# Tuning an antibody against a Flavobacteriaceae acetyltransferase

The target is an acetyltransferase from Flavobacteriaceae, or possibly one domain of it. The site combines a loop with neighboring helices, and the binder is an antibody Fv.

Target sequence: MNLNKRQQYLDLGNQLPNKHLHLDFDNHCYWRIALDNTLFARWKDVVPAPAYRNITEDQLDYVIHLLKSYLKDEQLLMEHNRISLAYREKKSL

Starting design: VH: QVQLVQSGAEVKKPGASVKVSCKASGYTFTDYSMHWVRQAPGQGLEWVGWIKRNRGIPFYAQKFRGRVTMTRDTSISTAYMELSRLRSDDTAVYYCARTLKHDSPFVLAYWGRGTLVTVSS VL: QAVLTQPPSVSGAPGQRVTISCTGSSSINFGAYYVHWYQQLPGTAPKLLIYGDSTRPSGVPDRFSGSKSGTSASLAITGLQAEDEADYYCQSYDSSSYAVVFGGGTQLTVL

Here is the predicted structure of the unmutated complex.
């Protein structure tokens, strides 16, 4: 598929921890947050890993859009983290 | 099983420095960040700052910048908070507190029993 | 700047229900950031009571509950017991200063 979009997705996830040094998030946290907020669920319940190969191109575009938004909008990031964690706490019962 | 054992009480004069330790056990020390919170006698909780699990990078509340240093020694699972140029209004119990998990950085899940620092002339 | 306001004290009889409010100043964004609650028994360290607005950690009785709406959060305690007599603190995060913020604390007296 589009190798440029795959690389952009990977690069954004790896860049974000250095952008938010006052937070304690790793790269996988940012991918989780973006994916869960694109799929409106815990993403592993919806698609097999790796997610970027198993979601639609429109969904991948939205994930990339969210990751770019997180670079400059911490309040959006933290609201989306709250939503992502809520999906997972309900599933951990 | 998670335990945070803090150093003993300290009595200091104004202008001195104090270094409080917090020895962690029961978990992988480098997987979690550590907060420091103080409580003056009869008062509420006041956040001093934290040292993040990733690379041990500290961040301090504005009130304490220039006077506080937070460090850790991962070989002995111990976090430290040093406060310099002490004043009488630094008299407080100083707590260390471990985060719940790395993606819940502001949940202070486990607390030490506190270290009383008294600053008097 | 960022302030979380709690009543200084509340009281109730054994078996009753009380609530403790926590109201954020204008720079506090409860829509983006959680509220957490801590119990501090006399002479002891604080203990995590509620996190993520409403989640109870293991070992906390279900008579403790948390909720949040708008700029206000609430801790409810039902079936009050003598051992609930403690100070209670709400806590959130202020992204403008990158700082953890505690409320002023509420002293609960069980009559």
């Amino acid at each position: 598929m589009n190798l440029n979009k795959r690389q952009q997705y990977l690069d954004l996830g790896n860049q974000l921890p250095n952008k938010h040094l006052h937070l304690d998030f790793d790269n996988h946290c940012y991918w989780r947050i973006a994916l869960d907020n694109t799929l409106f669920a815990r993403w592993k319940d919806v698609v097999p890993a790796p997610a970027y190969r198993n979601i639609t191109e429109d969904q991948l575009d939205y994930v990339i859009h969210l990751l770019k938004s997180y670079l400059k909008d911490e309040q959006l990031l933290m609201e989306h983290n709250r939503i992502s964690l809520a999906y997972r706490e309900k599933k951990s019962l | 099983q998670v335990q945070l054992v803090q150093s003993g009480a300290e009595v200091k004069k104004p202008g001195a420095s104090v270094k409080v330790s917090c020895k962690a056990s029961g978990y992988t020390f480098t997987d979690y960040s550590m907060h420091w919170v103080r409580q003056a006698p009869g008062q509420g909780l006041e956040w001093v700052g934290w040292i993040k699990r990733n690379r041990g990078i500290p961040f301090y509340a504005q009130k304490f910048r220039g006077r506080v240093t937070m460090t850790r020694d991962t070989s002995i699972s111990t976090a430290y908070m040093e406060l310099s140029r002490l004043r009488s209004d630094d008299t407080a119990v100083y707590y260390c507190a471990r985060t719940l998990k790395h993606d819940s950085p502001f949940v202070l899940a486990y607390w030490g029993r506190g270290t009383l620092v008294t600053v008097s002339s | 700047q960022a302030v979380l306001t709690q009543p200084p004290s509340v009281s109730g009889a054994p078996g009753q229900r009380v609530t403790i409010s926590c109201t954020g100043s204008s720079s506090i964004n409860f829509g983006a950031y959680y509220v957490h609650w801590y119990q501090q028994l006399p002479g002891t360290a604080p203990k995590l009571l509620i996190y993520g607005d409403s989640t109870r950690p293991s070992g906390v009785p279900d008579r403790f509950s948390g909720s949040k709406s708008g700029t206000s959060a609430s801790l409810a305690i039902t079936g009050l017991q003598a051992e609930d007599e403690a100070d209670y603190y709400c806590q959130s995060y202020d992204s403008s200063s990158y700082a953890v913020v505690f409320g002023g604390g509420t002293q609960l007296t069980v009559l």

All structures and binding outcomes here are computed predictions, and none has been checked by experiment. H: and L: mark the antibody's heavy and light chains, target residues have no prefix, and numbering runs sequentially along each chain.

At the start, the heavy chain covers the target loop from L21 to D26 and reaches R32 and N81. The light chain lies mostly along the helix bearing Q75, M78 and R82. Each mutant is compared with its parent, the best design so far.

## H:S104→Y, H:F106→H and L:T55→N

In CDR-H3, H:S104 grazes L85 and H:F106 rests against L23, while L:T55 in CDR-L2 just reaches E89. The mutant comes out ahead in the prediction and becomes the parent. H:Y104 lies against L85, both it and L:N55 hydrogen-bond to E89, and H:H106 bonds to the backbone of H22. These polar contacts probably help, though no single change can take the credit.

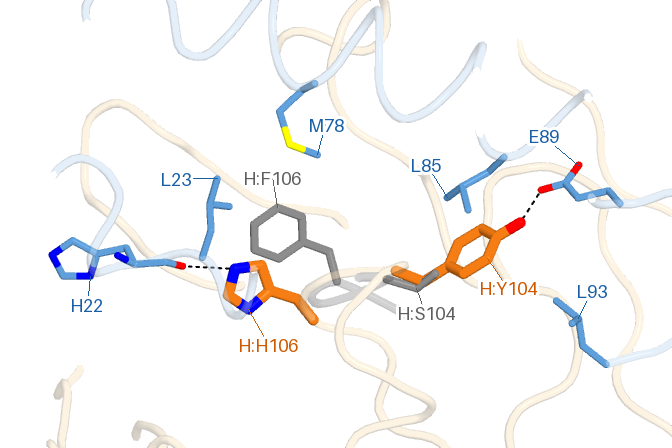
H:S104→Y and H:F106→H near H22, L23, L85 and E89, with old side chains gray, new ones orange and target residues blue. Each close-up shows one of several predicted models, with close polar atoms joined by dashes; the text counts only contacts that most of the models share.

## L:Y33→K

In the parent, L:Y33 of CDR-L1 hydrogen-bonds to E74 and leans on M78. Lysine here is predicted to impair binding. Its backbone bonds to R82, but both tyrosine contacts vanish, along with hydrogen bonds elsewhere. A flexible chain seems a poor substitute for the ring, even with an acid nearby.

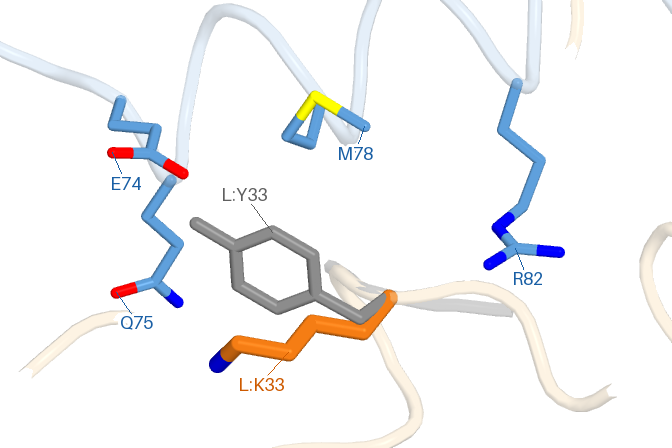
L:Y33→K with E74, Q75, M78 and R82.

## L:Y51→F

The framework residue L:Y51 has no lasting contact with the target. Removing its hydroxyl leaves predicted binding about the same, and the parent stays. Phenylalanine does not engage the target either, which likely explains the tie.

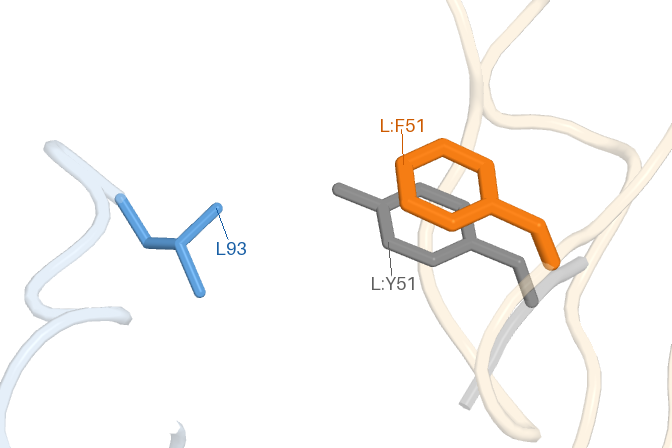
L:Y51→F with the target's L93.

## H:H102→N and L:Y33→L

H:H102 in CDR-H3 sits against D24 and C29, while L:Y33 holds E74 and M78. This mutant is expected to be a weaker binder. Asparagine makes no stable contact, and leucine only brushes M78 and R82. Losing either ring could be responsible.

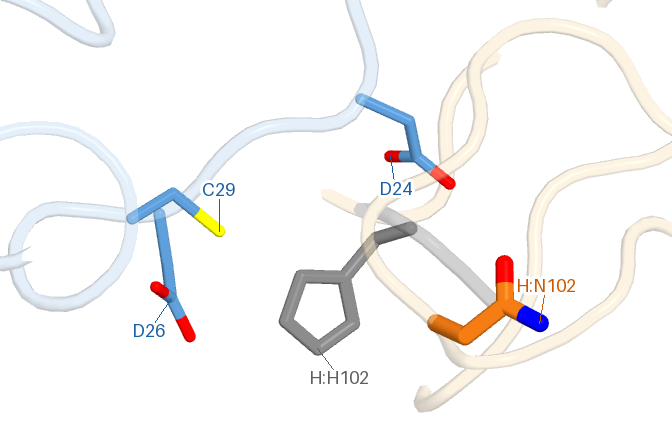
H:H102→N beside D24, D26 and C29.

## H:Y104→H

H:Y104 spans L85 and E89, pairing nonpolar contact with a hydrogen bond. With histidine, the mutant falls far behind in the prediction. No reliable bound arrangement emerges, so contacts cannot explain the drop, though the shorter ring may be unable to serve both partners.

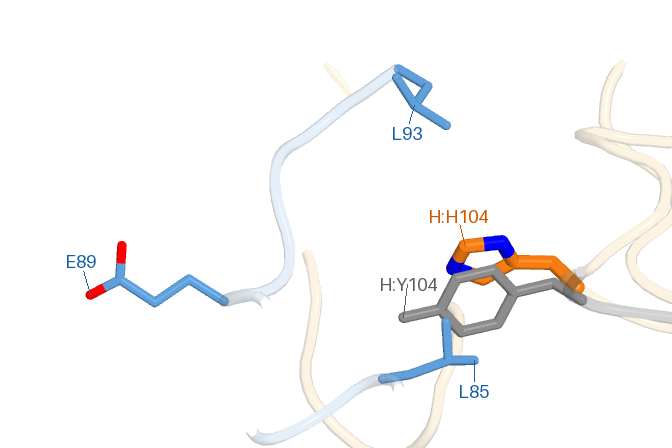
H:Y104→H with L85, E89 and L93.

## H:S33→T, H:F59→L and L:Y33→F

H:S33 in CDR-H1 hydrogen-bonds to D24, H:F59 in CDR-H2 covers L21 and H22, and L:Y33 meets E74 and M78. Together, the changes are predicted to impair binding severely. Threonine keeps the D24 bond, but leucine lets go of the loop, and phenylalanine retains M78 without a hydroxyl for E74. The losses may add up, but their shares cannot be separated.

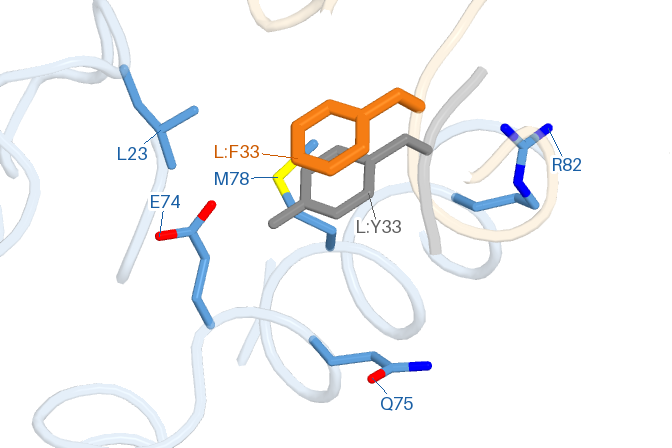
L:Y33→F among E74, Q75, M78 and R82.

## H:W50→L

The broad ring of H:W50 in CDR-H2 lies across H22, L23 and D24. The leucine mutant comes out behind in the prediction. It has no persistent contact at this position, presumably because leucine is too small, and a new salt bridge from H:K52 to D24 does not appear to compensate.

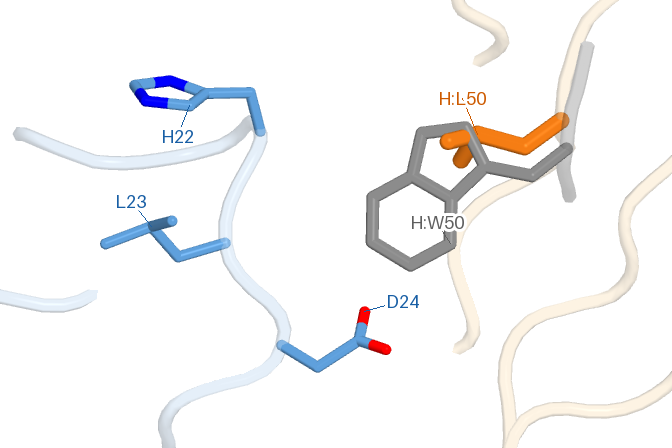
H:W50→L next to H22, L23 and D24.

## H:S33→E

H:S33 offers its small hydroxyl to D24. Glutamate is expected to make a weaker binder. It puts a negative charge against the aspartate, probably trading a hydrogen bond for repulsion.

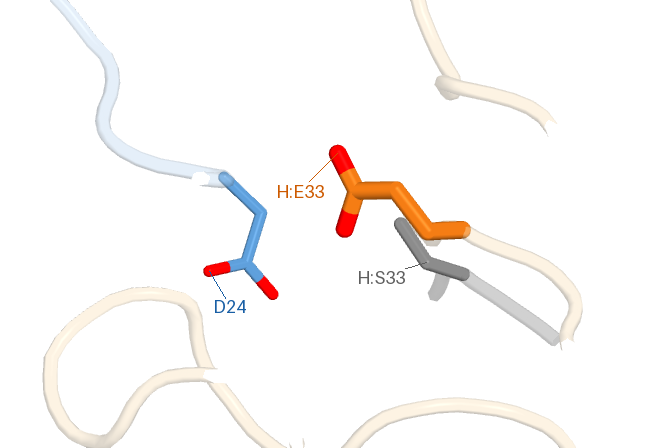
H:S33→E beside D24.

## L:Y34→Q and L:Y98→L

L:Y34 in CDR-L1 rests on R82 and L85, and L:Y98 in CDR-L3 touches H22. The pair is predicted to improve binding and is carried forward. Glutamine stays against R82 and leucine against H22. Nearby, L:S54 gains a hydrogen bond to K91, and L:N55 switches from E89 to K91. A slimmer side chain may let CDR-L2 settle differently, but this mutant alone cannot show which change matters.

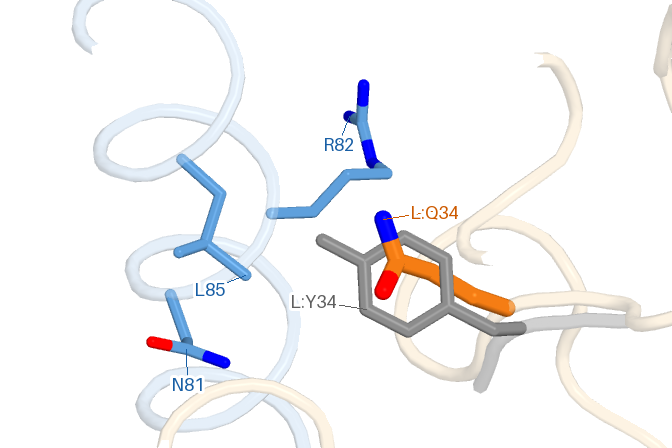
L:Y34→Q with N81, R82 and L85.

## H:S33→V, L:G31→L and L:Y33→F

H:S33 bonds to D24, the backbone of L:G31 in CDR-L1 bonds to R82, and L:Y33 contacts E74 and M78. The prediction puts this mutant far behind, with no trustworthy placement on the target. Removing the hydroxyls that face D24 and E74 is a plausible cause, though added bulk at L:31 could contribute.

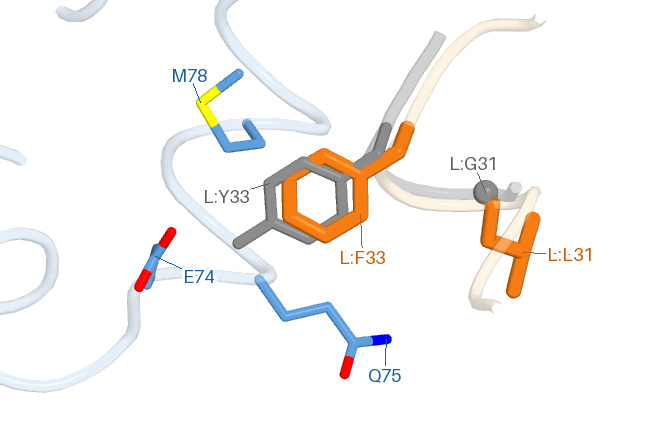
L:Y33→F and L:G31→L with E74, Q75 and M78.

## H:Y104→K

H:Y104 still lies on L85 and bonds to E89. A much weaker binder is expected with lysine, and the complex cannot be modelled with confidence. Lysine could in principle pair with E89, so opposite charge alone is apparently not enough here.

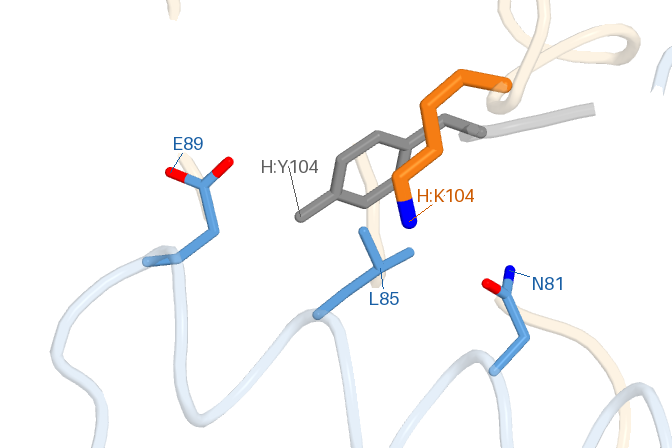
H:Y104→K laid onto the parent's pose, with N81, L85 and E89.

## L:Y33→D

L:Y33 presents its hydroxyl to E74 and its ring to M78. Aspartate is predicted to impair binding greatly. There is no dependable complex to inspect, but a short acid would likely repel E74 and leave M78 uncovered.

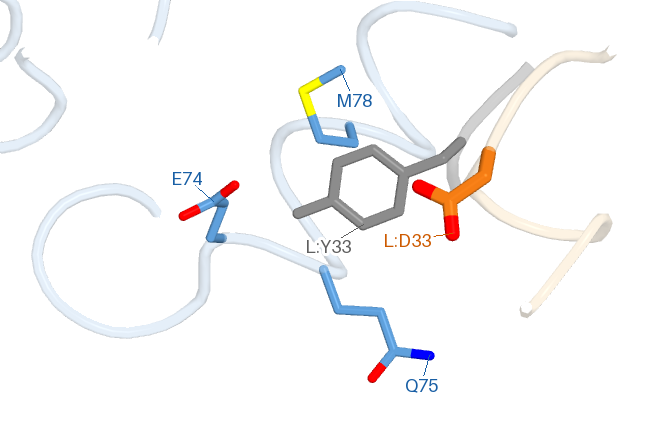
L:Y33→D near E74, Q75 and M78.

## H:Y104→W, H:P105→V and L:G31→I

H:Y104 engages L85 and E89, its neighbor H:P105 nestles among L23, F25 and M78, and L:G31 bonds to R82. This combination comes out behind in the prediction. Tryptophan touches L85 and E89 without the hydrogen bond, and valine loses M78. Isoleucine keeps the backbone bond and reaches E79. The CDR-H3 losses may be to blame, although the light chain's bonds to K91 also disappear.

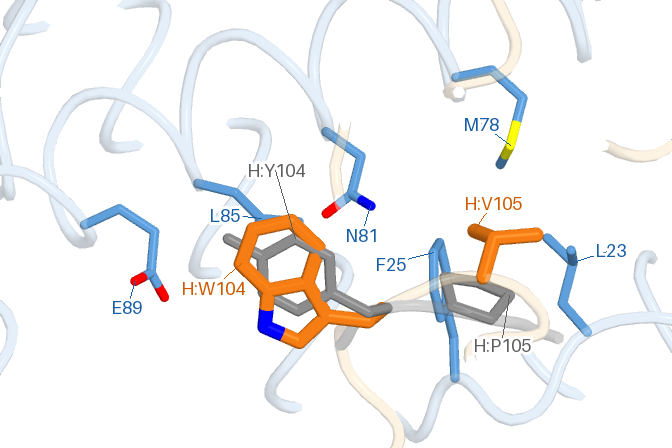
H:P105→V and H:Y104→W with L23, F25, M78, L85 and E89.

## L:L98→Y

L:L98 sits against H22, and this change restores the earlier tyrosine. The mutant is expected to be a stronger binder and takes over as parent. Tyrosine touches the same residue, so the contacts do not explain the gain. L:Y34→Q is now the only difference from the first mutant, which suggests that glutamine drove the improvement when the two positions changed together.

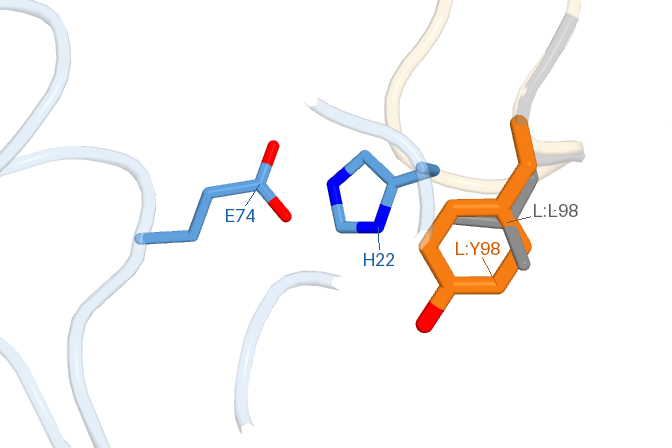
L:L98→Y beside H22 and E74.

## L:Y98→K

The restored L:Y98 leans on H22. Lysine comes out about level in the prediction, so tyrosine stays. The new side chain keeps H22 and adds a salt bridge to E74, whose benefit may be offset by the cost of stripping water from the charges.

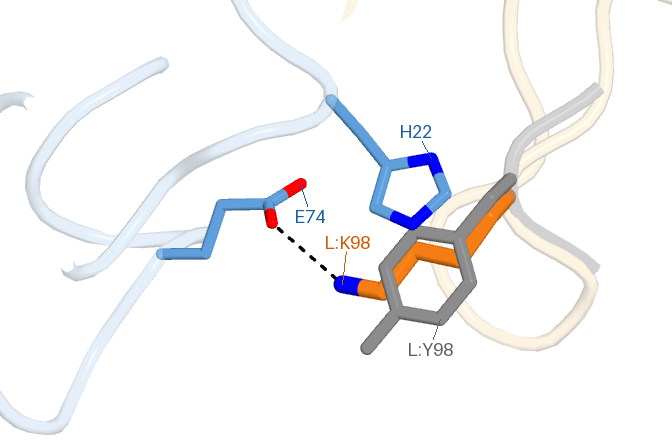
L:Y98→K beside H22 and E74.

## L:G31→R

Lacking a side chain, L:G31 meets R82 through its backbone. Arginine is predicted to improve binding and joins the parent. It preserves that hydrogen bond while lying against E79 and forming a salt bridge with it. This pairing likely outweighs a new close approach between the positive charges of L:K68 and R82.

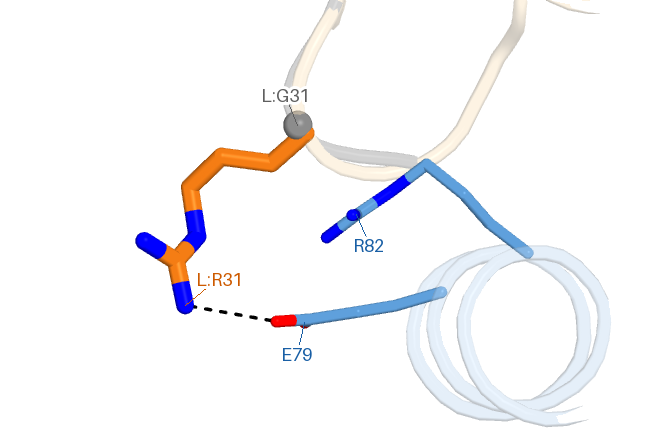
L:G31→R with E79 and R82.

## H:H106→V

H:H106 hydrogen-bonds to the backbone of H22. The valine mutant is expected to be a far weaker binder and finds no convincing position on the target. Its branched side chain cannot make that bond and may also distort CDR-H3.

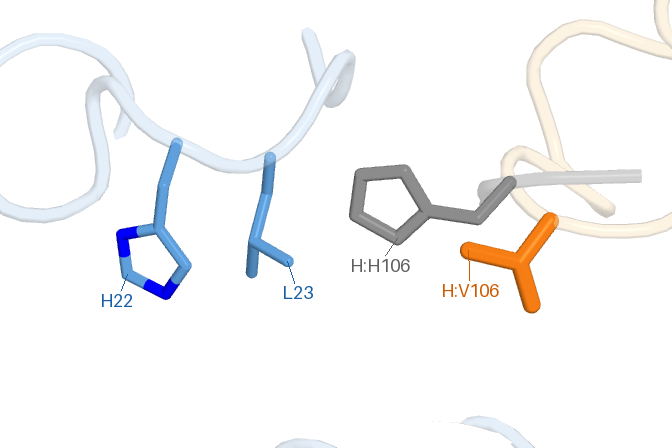
H:H106→V near H22 and L23.

## H:Y104→M and H:H106→R

H:Y104 holds L85 and E89, while H:H106 reaches the H22 backbone. Replacing both is predicted to impair binding sharply, leaving the bound structure uncertain. Methionine lacks the hydroxyl and arginine may be too long for histidine's place, but neither effect is isolated.

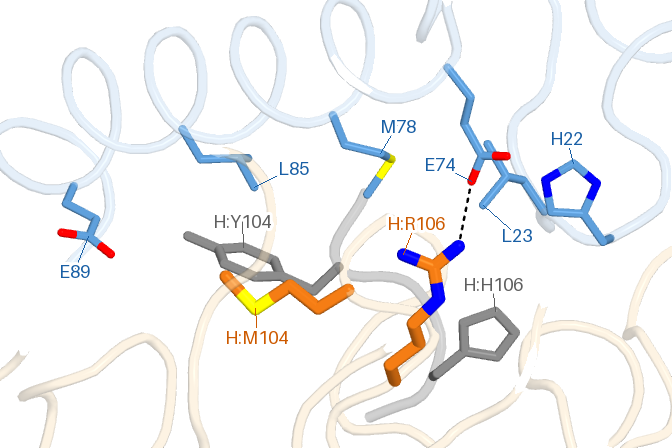
H:H106→R and H:Y104→M with H22, L23, L85 and E89.

## The final design

The best design is the L:G31→R mutant, which also carries H:S104→Y, H:F106→H, L:Y34→Q and L:T55→N. It is expected to be a far stronger binder than the start, and its interface is modelled with confidence.

Final sequence: VH: QVQLVQSGAEVKKPGASVKVSCKASGYTFTDYSMHWVRQAPGQGLEWVGWIKRNRGIPFYAQKFRGRVTMTRDTSISTAYMELSRLRSDDTAVYYCARTLKHDYPHVLAYWGRGTLVTVSS VL: QAVLTQPPSVSGAPGQRVTISCTGSSSINFRAYQVHWYQQLPGTAPKLLIYGDSNRPSGVPDRFSGSKSGTSASLAITGLQAEDEADYYCQSYDSSSYAVVFGGGTQLTVL

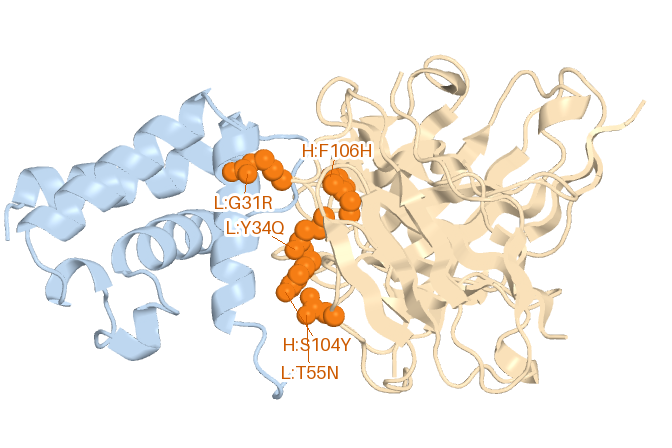
The final complex, with the target pale blue, the binder pale orange and side chains that differ from the start as orange spheres.

## What this target wants from a binder

Along the L21–D26 loop, the predictions favor rings backed by well-placed polar groups. H:W50, H:F59, H:H102 and H:P105 supply the packing, and histidine at H:106 bonds to the target backbone. D24 suits a small hydroxyl at H:33 and the positive charge of H:R53, while nearby R32 pairs with H:D103.

From E74 to E89, they favor tyrosines at L:33 and H:104. Each covers a hydrophobic residue and hydrogen-bonds to a glutamate. Arginine at L:31 complements E79, and glutamine is preferred over tyrosine at L:34, beside R82. There is more freedom at L:51, which accepts phenylalanine, and at L:98, which accepts lysine.

The predictions argue against acids facing D24 or E74, small aliphatic residues at H:50 or H:106, and trading the tyrosine at L:33 or H:104 for lysine just because a glutamate is near.